The site considered here on the bacterial toxin RelE poses a mixed chemical problem. A β-strand offers backbone groups that need hydrogen-bond partners, while the neighbouring helices present greasy side chains interspersed with acidic ones. A binder has to cover the nonpolar surface without stranding the polar groups.

The target sequence is: MYELILSPDAEKALSKLQRSDRKLFKQIASAIDQLAGDPFLGKPLVENLKGFHSYRVRDYRILYEIENKFLRVLILQIQHRKEVYR

The starting binder, a nanobody, is: QVQLVESGGGLVQAGGSLRLSCTASGRIGSMIKAAWFRQAPGKERDRVSAISGPDGETWYHDSVKGRFTISRDNAKNTVYLQMNSLKPEDTAVYYCAALYPYPGFVRWYATYWGQGTQVTVSS

This is the structural model for those sequences.
Amino acid sequence: MYELILSPDAEKALSKLQRSDRKLFKQIASAIDQLAGDPFLGKPLVENLKGFHSYRVRDYRILYEIENKFLRVLILQIQHRKEVYR
Amino acid sequence: QVQLVESGGGLVQAGGSLRLSCTASGRIGSMIKAAWFRQAPGKERDRVSAISGPDGETWYHDSVKGRFTISRDNAKNTVYLQMNSLKPEDTAVYYCAALYPYPGFVRWYATYWGQGTQVTVSS
């Protein structure tokens, strides 16, 4: 079972969701818990994002990094998919 | 929700001392790890010192070892950086960062940063 480290951006996003959309917050929190059990469930990214992973929850993505040697998952961003791609 | 606030910065002459404080506000559990970083104009942010674990294990960058002491007071949710024998090279904005348990979840931790406090060491 991996430890989950939330970046400031991820914590801010979760806090906003908890206040504005409790149902979506619970779905995203459940997905994050699943990543603590198996962080390789997400899609590995390539090119300029090589070394990161992405996991989809409805119209949102969870961007994260796996520190397998230390059994830690760094949750970096939780963003709406249409607003992320640049 | 959680905010880290640094204080204790200021202007000091070389050889002098300052004590920085970093206090967490809001709903938090016990601090797991804290660190001080510093950033001089035009330079990258560098890690200065860290304190972690229930036993308070410490780490210091070689450039500050023997002059700076990190400590914490969990009852006050505060981390300190005692800076002695200050040099002009120590001039920077100092930031604290802390790792706390996230309420309501097992093995979830959150990272928080302060806004920074200026330390200026004149020769």

Residues are numbered sequentially along each chain, not by an antibody scheme. All structures and binding outcomes are computed, and none has been checked by experiment.

The starting nanobody engages through CDR3. Its R107, Y109 and T111 make backbone hydrogen bonds with L4 and L6 on the target's strand, while Y102, F105 and W108 reach the helices. Every substitution is in the binder, and each trial is compared with the baseline, the best design up to that point.

Trial 1 makes Y102→S, R107→E and Y109→N. Y102 rests on target L6 and E11, R107 on target M1 and E3, and Y109 on target E3 and I5, with a hydrogen bond to that glutamate. Predicted binding is much weaker, and no reliable pose emerges. Removing both rings while placing an acid near target E3 plausibly costs packing and adds repulsion.

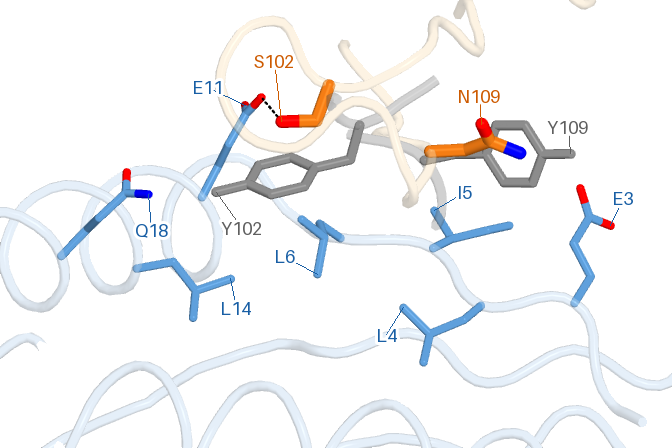
Y109→N and Y102→S near target E3, I5, L6 and E11, with old side chains gray, new ones orange and target residues blue. Only one of the repeated predictions is pictured each time, with dashes for its possible hydrogen bonds; the text counts only contacts that most of the models share.

Trial 2 combines L99→F, Y109→W and T111→P. L99 and Y109 both touch target I5, and T111 pairs with the backbone of target L6. The set is predicted to be very harmful, leaving the pose uncertain. Proline lacks an amide hydrogen and could disrupt strand pairing, though the larger rings may also crowd the site.

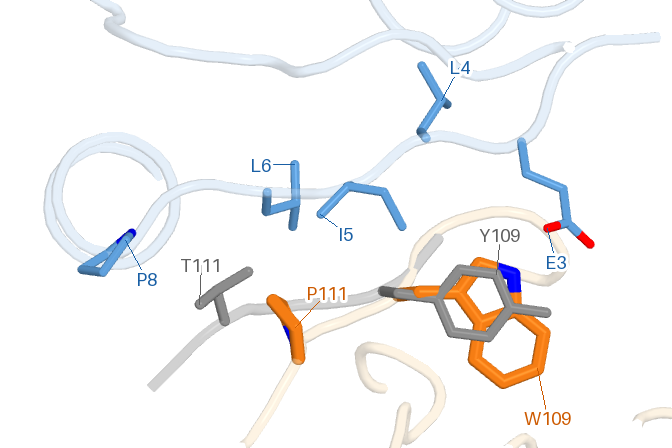
Y109→W and T111→P beside target E3 through L6 and P8.

Trial 3 tries L99→F, R107→G and T111→V, at positions that meet target I5, target M1 through L4, and target L6, respectively. Predicted binding is far weaker. With no dependable model the cause is unclear, although glycine could loosen the loop where it joins the strand.

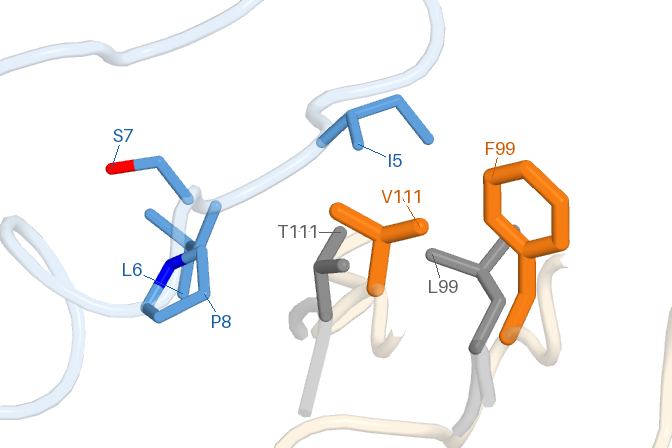
T111→V and L99→F beside target I5 through P8.

In trial 4, L99→V shortens a side chain touching target I5, R107→P replaces a backbone partner of target L4, and Y109→F removes the hydroxyl from a residue hydrogen-bonded to target E3. Together they are predicted to be very harmful. The placement becomes uncertain, perhaps because proline constrains the backbone while phenylalanine offers the acid no polar partner.

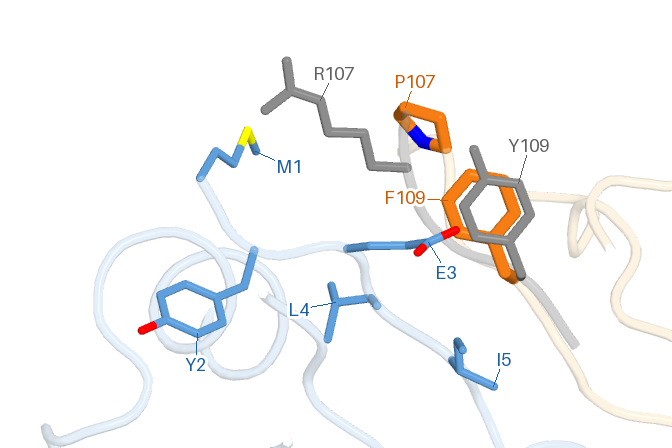
Y109→F and R107→P beside target M1 through I5.

Trial 5 introduces L99→P, Y102→F and T111→Q, where the old residues contact target I5, target L6 and E11, and the backbone of target L6. Predicted binding is much weaker, without a trustworthy pose. Proline near the base of CDR3 may distort the loop, which would mask any effect of the other substitutions.

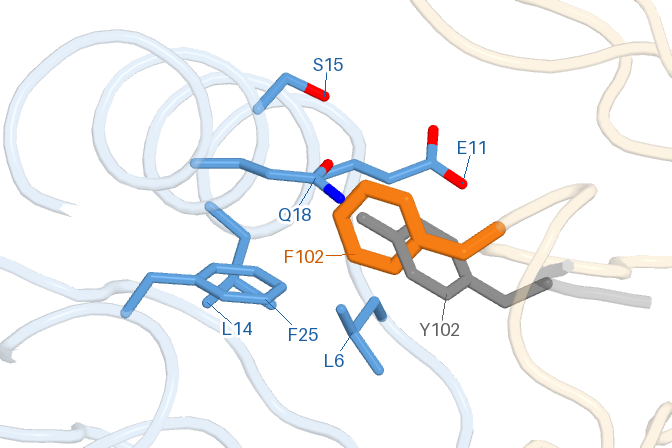
Y102→F among target L6, E11, L14 and F25.

Trial 6 joins I28→T in CDR1 and G53→W in CDR2, neither position in steady contact with RelE, to R107→S, which removes the side chain lying on target M1 and E3. The combination is predicted to be very harmful. S107 keeps the backbone bond to target L4 but loses that packing. Binder W108 gains target L14 and binder T111 gains target I5, whereas binder Y112 leaves target E11. Binder R47 also approaches target R72, so charge repulsion may contribute.

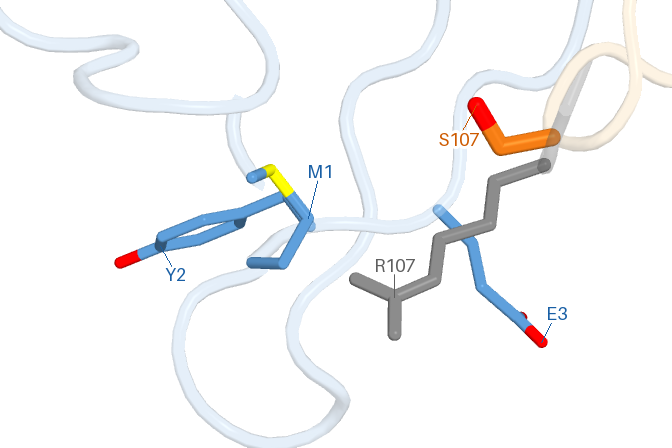
R107→S beside target M1, Y2 and E3.

Trial 7 makes L99→I, Y102→G and Y109→F. L99 touches target I5, Y102 covers target L6 and E11, and Y109 hydrogen-bonds to target E3. Predicted binding is far weaker and the pose is unresolved. The likely costs are an empty space where the ring at 102 sat and the loss of a partner for the target's acid.

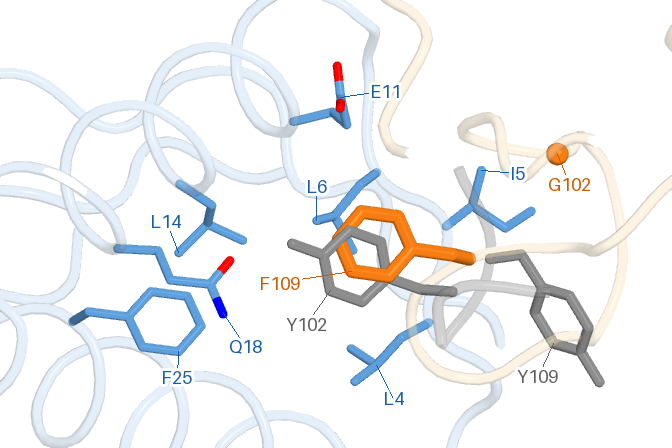
Y109→F and Y102→G near target I5, L6, E11 and L14.

Trial 8 combines Y102→F, R107→S and Y109→K. Y102 lies against target L6 and E11, while R107 and Y109 both contact target E3. Predicted binding is stronger, and this design becomes the baseline. K109 forms a salt bridge with target E3 and preserves the backbone bonds to target L4 and L6. F102 extends its contacts to target L14 and F25, and binder W108 also reaches target L14. S107 only grazes target L4, and binder L99 slips off target I5.

Lysine probably suits the acid, and a ring without a hydroxyl the nonpolar helical surface. Still, Y102→F and R107→S each appeared in an earlier, weaker design, so neither guarantees a gain.

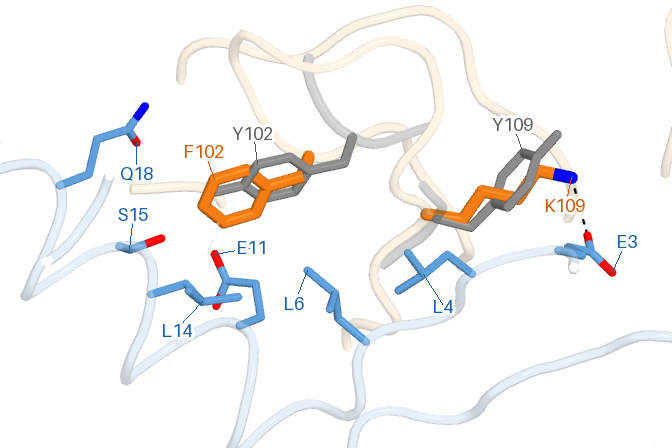
Y102→F and Y109→K near target E3, L6, E11 and L14.

Trial 9 tries F105→Y, A110→V and T111→I. F105 sits on target F25 and A29, A110 on target L6 and E11, and T111 touches target P8 while pairing with target L6. The set is predicted to be helpful and is carried forward as the new baseline.

Y105 and V110 keep their predecessors' partners, and I111 retains the backbone bond while packing against target I5. Binder K109 also reaches target I5, and binder Y112 moves from target E11 to P8. Binder F102 gives up target L6, and W108 stops packing against target D33 but still hydrogen-bonds to it. Valine and isoleucine favor extended backbones and add nonpolar surface, which may explain the gain, though no substitution is isolated.

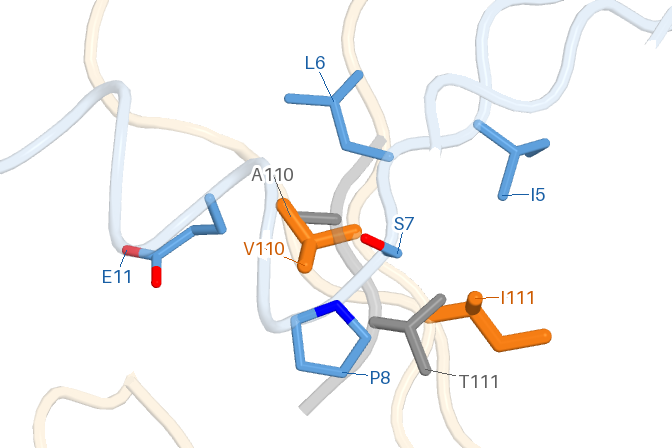
T111→I and A110→V beside target I5, L6, P8 and E11.

Trial 10 makes L99→F, F102→L and W108→F. In this baseline L99 touches target I5 and F102 covers target E11, L14 and F25. W108 nestles among target L4, L6, L14, F25, A29 and I32, hydrogen-bonding to target D33. Predicted binding is much weaker, with no credible pose. Phenylalanine is smaller than tryptophan and lacks its ring NH, so it probably serves neither the pocket nor the aspartate as well.

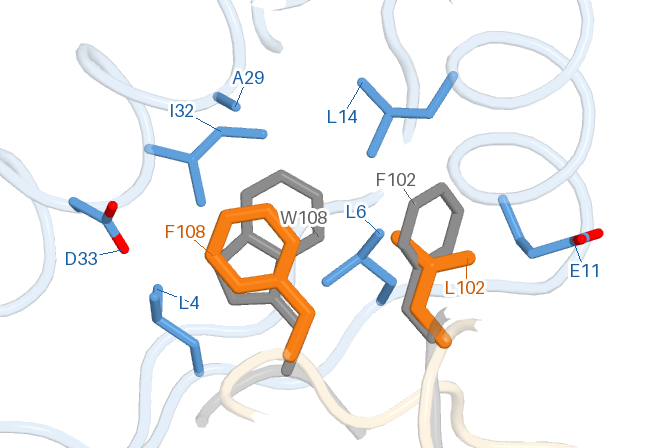
W108→F and F102→L among target L4, L6, L14, I32 and D33.

Trial 11 brings together L99→A, F102→L and Y112→D, replacing side chains on target I5, on target E11, L14 and F25, and on target P8. These are predicted to be very harmful. The complex cannot be placed reliably, possibly because all three shed nonpolar surface and the aspartate adds charge near target E11.

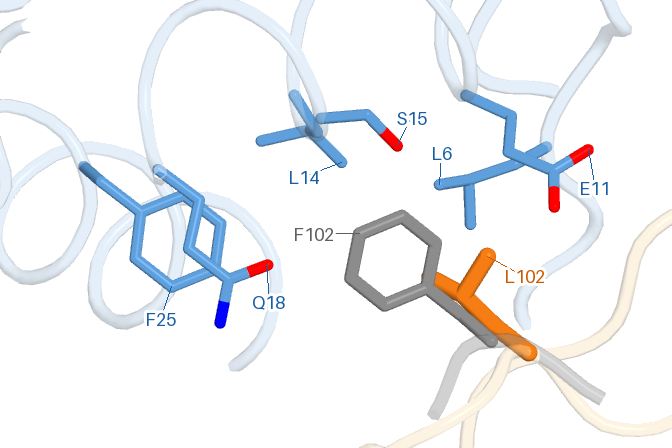
F102→L near target E11, L14 and F25.

Trial 12 consists of R27→M, S107→D and I111→S. R27 in CDR1 has no lasting target contact, S107 brushes target L4 and D33, and I111 packs on target I5 and pairs with target L6. Predicted binding is far weaker, and the geometry is uncertain. An acid near target D33 could be repelled, while serine would cover less of target I5.

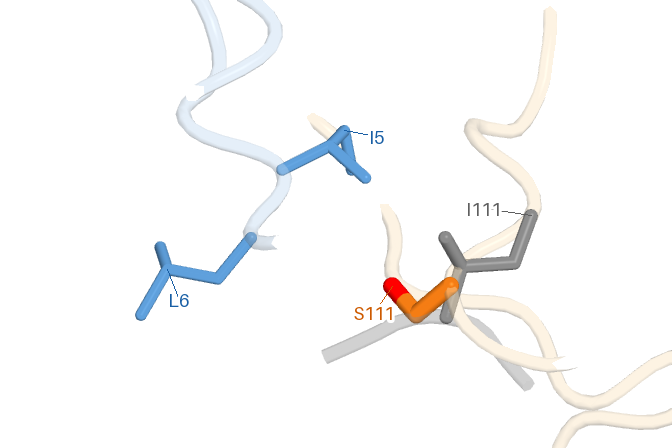
I111→S, overlaid on the baseline pose, beside target I5 and L6.

Trial 13 applies F102→Y, Y105→G and Y112→G. F102 meets target E11, L14 and F25, Y105 rests on target F25 and A29, and Y112 on target P8. The trio is predicted to be very harmful and yields no convincing pose. Replacing two rings with flexible glycines seems a likelier cause than restoring the original tyrosine.

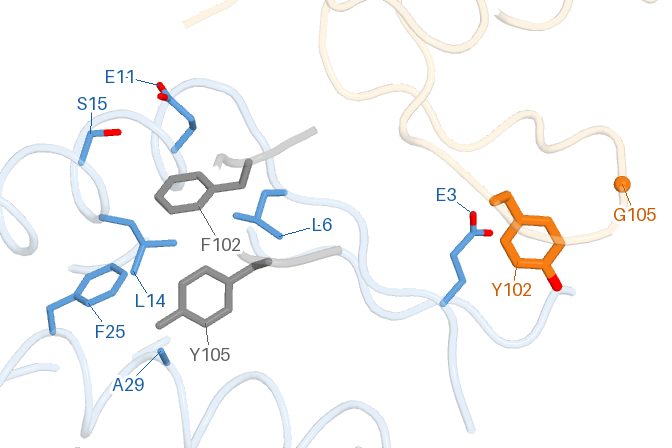
F102→Y and Y105→G, overlaid on the baseline pose, near target E11, L14, F25 and A29.

Trial 14 makes I28→T away from the interface, L99→Y at the contact with target I5, and W108→I in the pocket between the target's strand and helices. Predicted binding is much weaker, leaving no reliable model. Isoleucine is hydrophobic but probably cannot match tryptophan's breadth, and its side chain cannot hydrogen-bond to target D33.

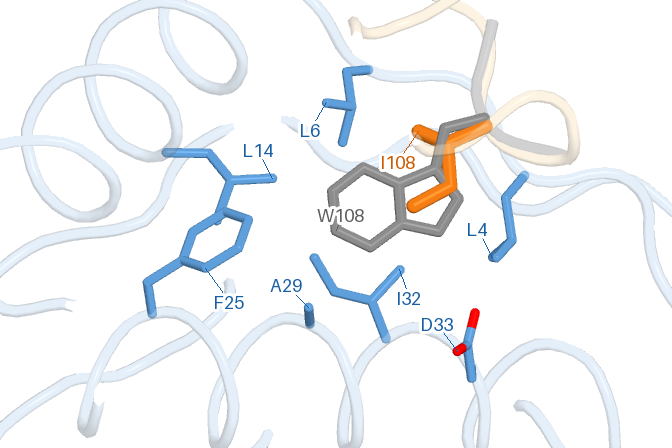
W108→I among target L4, L6, F25, I32 and D33.

Trial 15 combines S52→E, W108→I and I111→D. S52 in CDR2 makes no steady contact, W108 fills the target's pocket, and I111 covers target I5. The result is predicted to be very harmful, again without a settled pose. An underfilled pocket and a charge against a nonpolar side chain are both plausible causes.

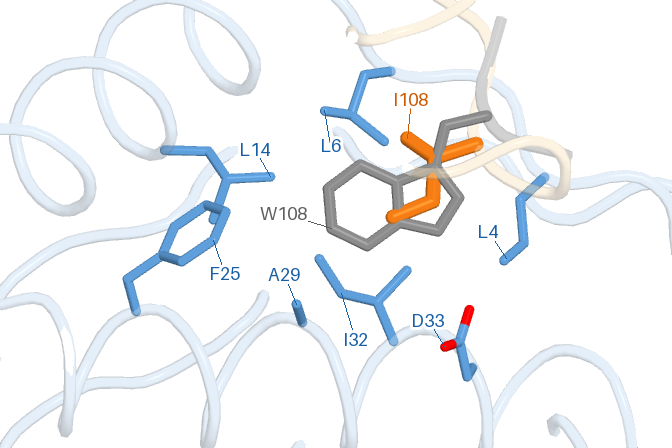
W108→I near target L14, A29, I32 and D33.

Trial 16 tries R27→L, K109→G and V110→M. R27 is off the interface, K109 bridges to target E3 and touches target I5, and V110 contacts target L6 and E11. Predicted binding is far weaker. G109 keeps its backbone bonds but loses the side-chain contacts, and M110 touches only target E11. Binder I111 loses its bond to target L6, and Y112 leaves target P8. Binder K33 takes over the salt bridge and F102 gains target L6 and Q18, but these apparently cannot offset the frayed strand pairing.

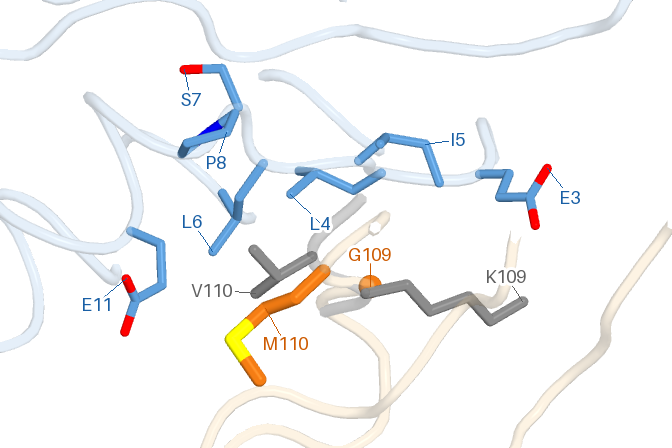
K109→G and V110→M along target E3 through P8 and E11.

Trial 17 introduces Y105→W, K109→F and Y112→G, where the old side chains engage target F25 and A29, target E3 and I5, and target P8. They are predicted to be very harmful, and the pose is indeterminate. Phenylalanine cannot form the salt bridge, though a bulkier ring at 105 or the missing one at 112 could matter too.

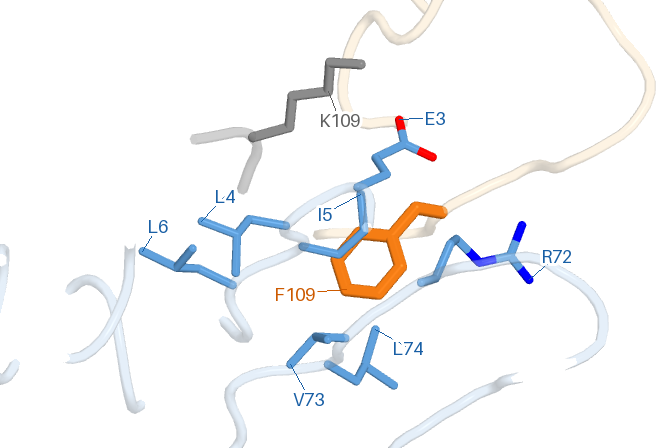
K109→F, overlaid on the baseline pose, near target E3, I5 and R72.

Trial 18 makes F102→Y, Y105→Q and Y112→L. F102 and Y105 share target F25, and Y112 lies on target P8. Predicted binding is much weaker, with no dependable placement. Added polarity beside target F25 and the loss of two aromatic faces may be responsible.

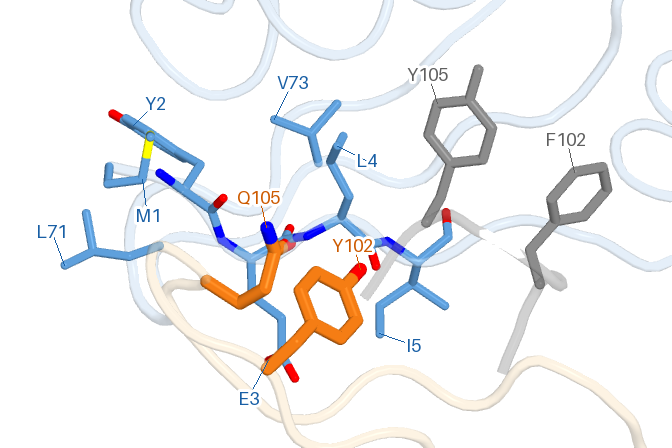
F102→Y and Y105→Q, overlaid on the baseline pose, with target M1 through I5, L71 and V73.

Trial 19 combines R27→N, K109→T and I111→M. R27 has no steady partner, K109 pairs its charge with target E3, and both K109 and I111 touch target I5. Predicted binding is weaker, though the drop is smaller than in the other unfavorable trials. T109 keeps the strand pairing and adds a hydrogen bond to the backbone of target L4, but loses the salt bridge and the contact with target I5. M111 preserves the isoleucine's contacts, and binder F102 gains target L6. The intact pairing may limit the damage from losing the charge.

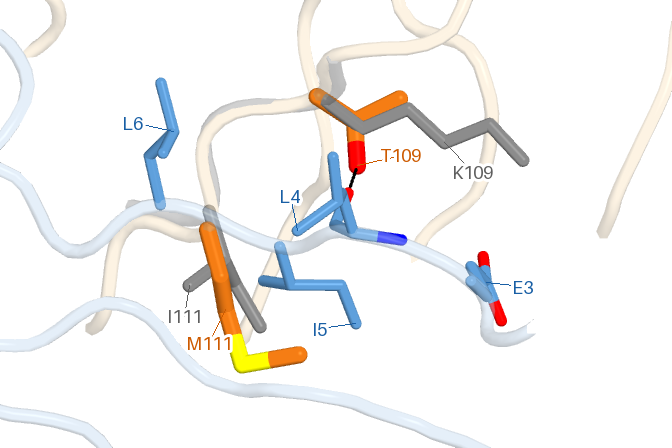
K109→T and I111→M beside target E3 through L6.

The best design overall comes from trial 9 and carries Y102→F, F105→Y, R107→S, Y109→K, A110→V and T111→I. Its interface is modelled with confidence, and its predicted binding is much stronger than that of the starting nanobody.

Its sequence is: QVQLVESGGGLVQAGGSLRLSCTASGRIGSMIKAAWFRQAPGKERDRVSAISGPDGETWYHDSVKGRFTISRDNAKNTVYLQMNSLKPEDTAVYYCAALYPFPGYVSWKVIYWGQGTQVTVSS

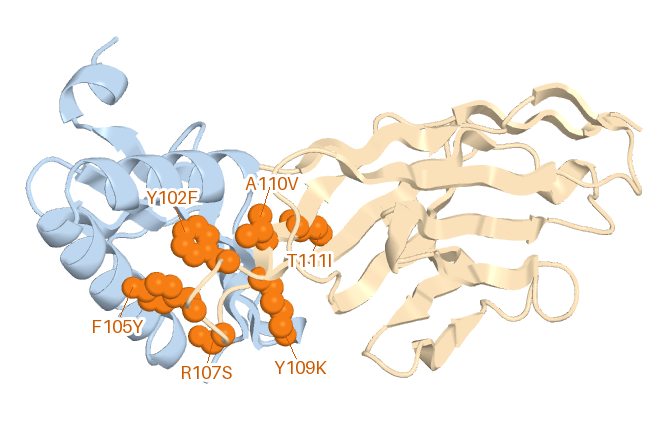
The whole final complex, with the target pale blue, the binder pale orange and side chains that differ from the start as orange spheres.

The predictions favor a CDR3 that pairs with the backbone of target L4 and L6 through binder positions 109 and 111. Along this stretch they favor lysine at 109 opposite target E3, and branched nonpolar residues at 110 and 111 against target L6 and I5. Tryptophan at 108 appears to be the anchor, filling the hydrophobic pocket while hydrogen-bonding to target D33. Around it, the preferred set is phenylalanine at 102 on target L14 and F25, tyrosine at 105 on target F25 and A29, tyrosine at 112 on target P8, and leucine at 99 on target I5. Serine can be accommodated at 107.

The predictions disfavor new prolines or glycines in CDR3, acids at 107, 111 or 112, smaller residues at 108, and loss of the surrounding aromatic rings. Because every trial changes several residues at once, these preferences are inferred from combinations and are not established for any single position.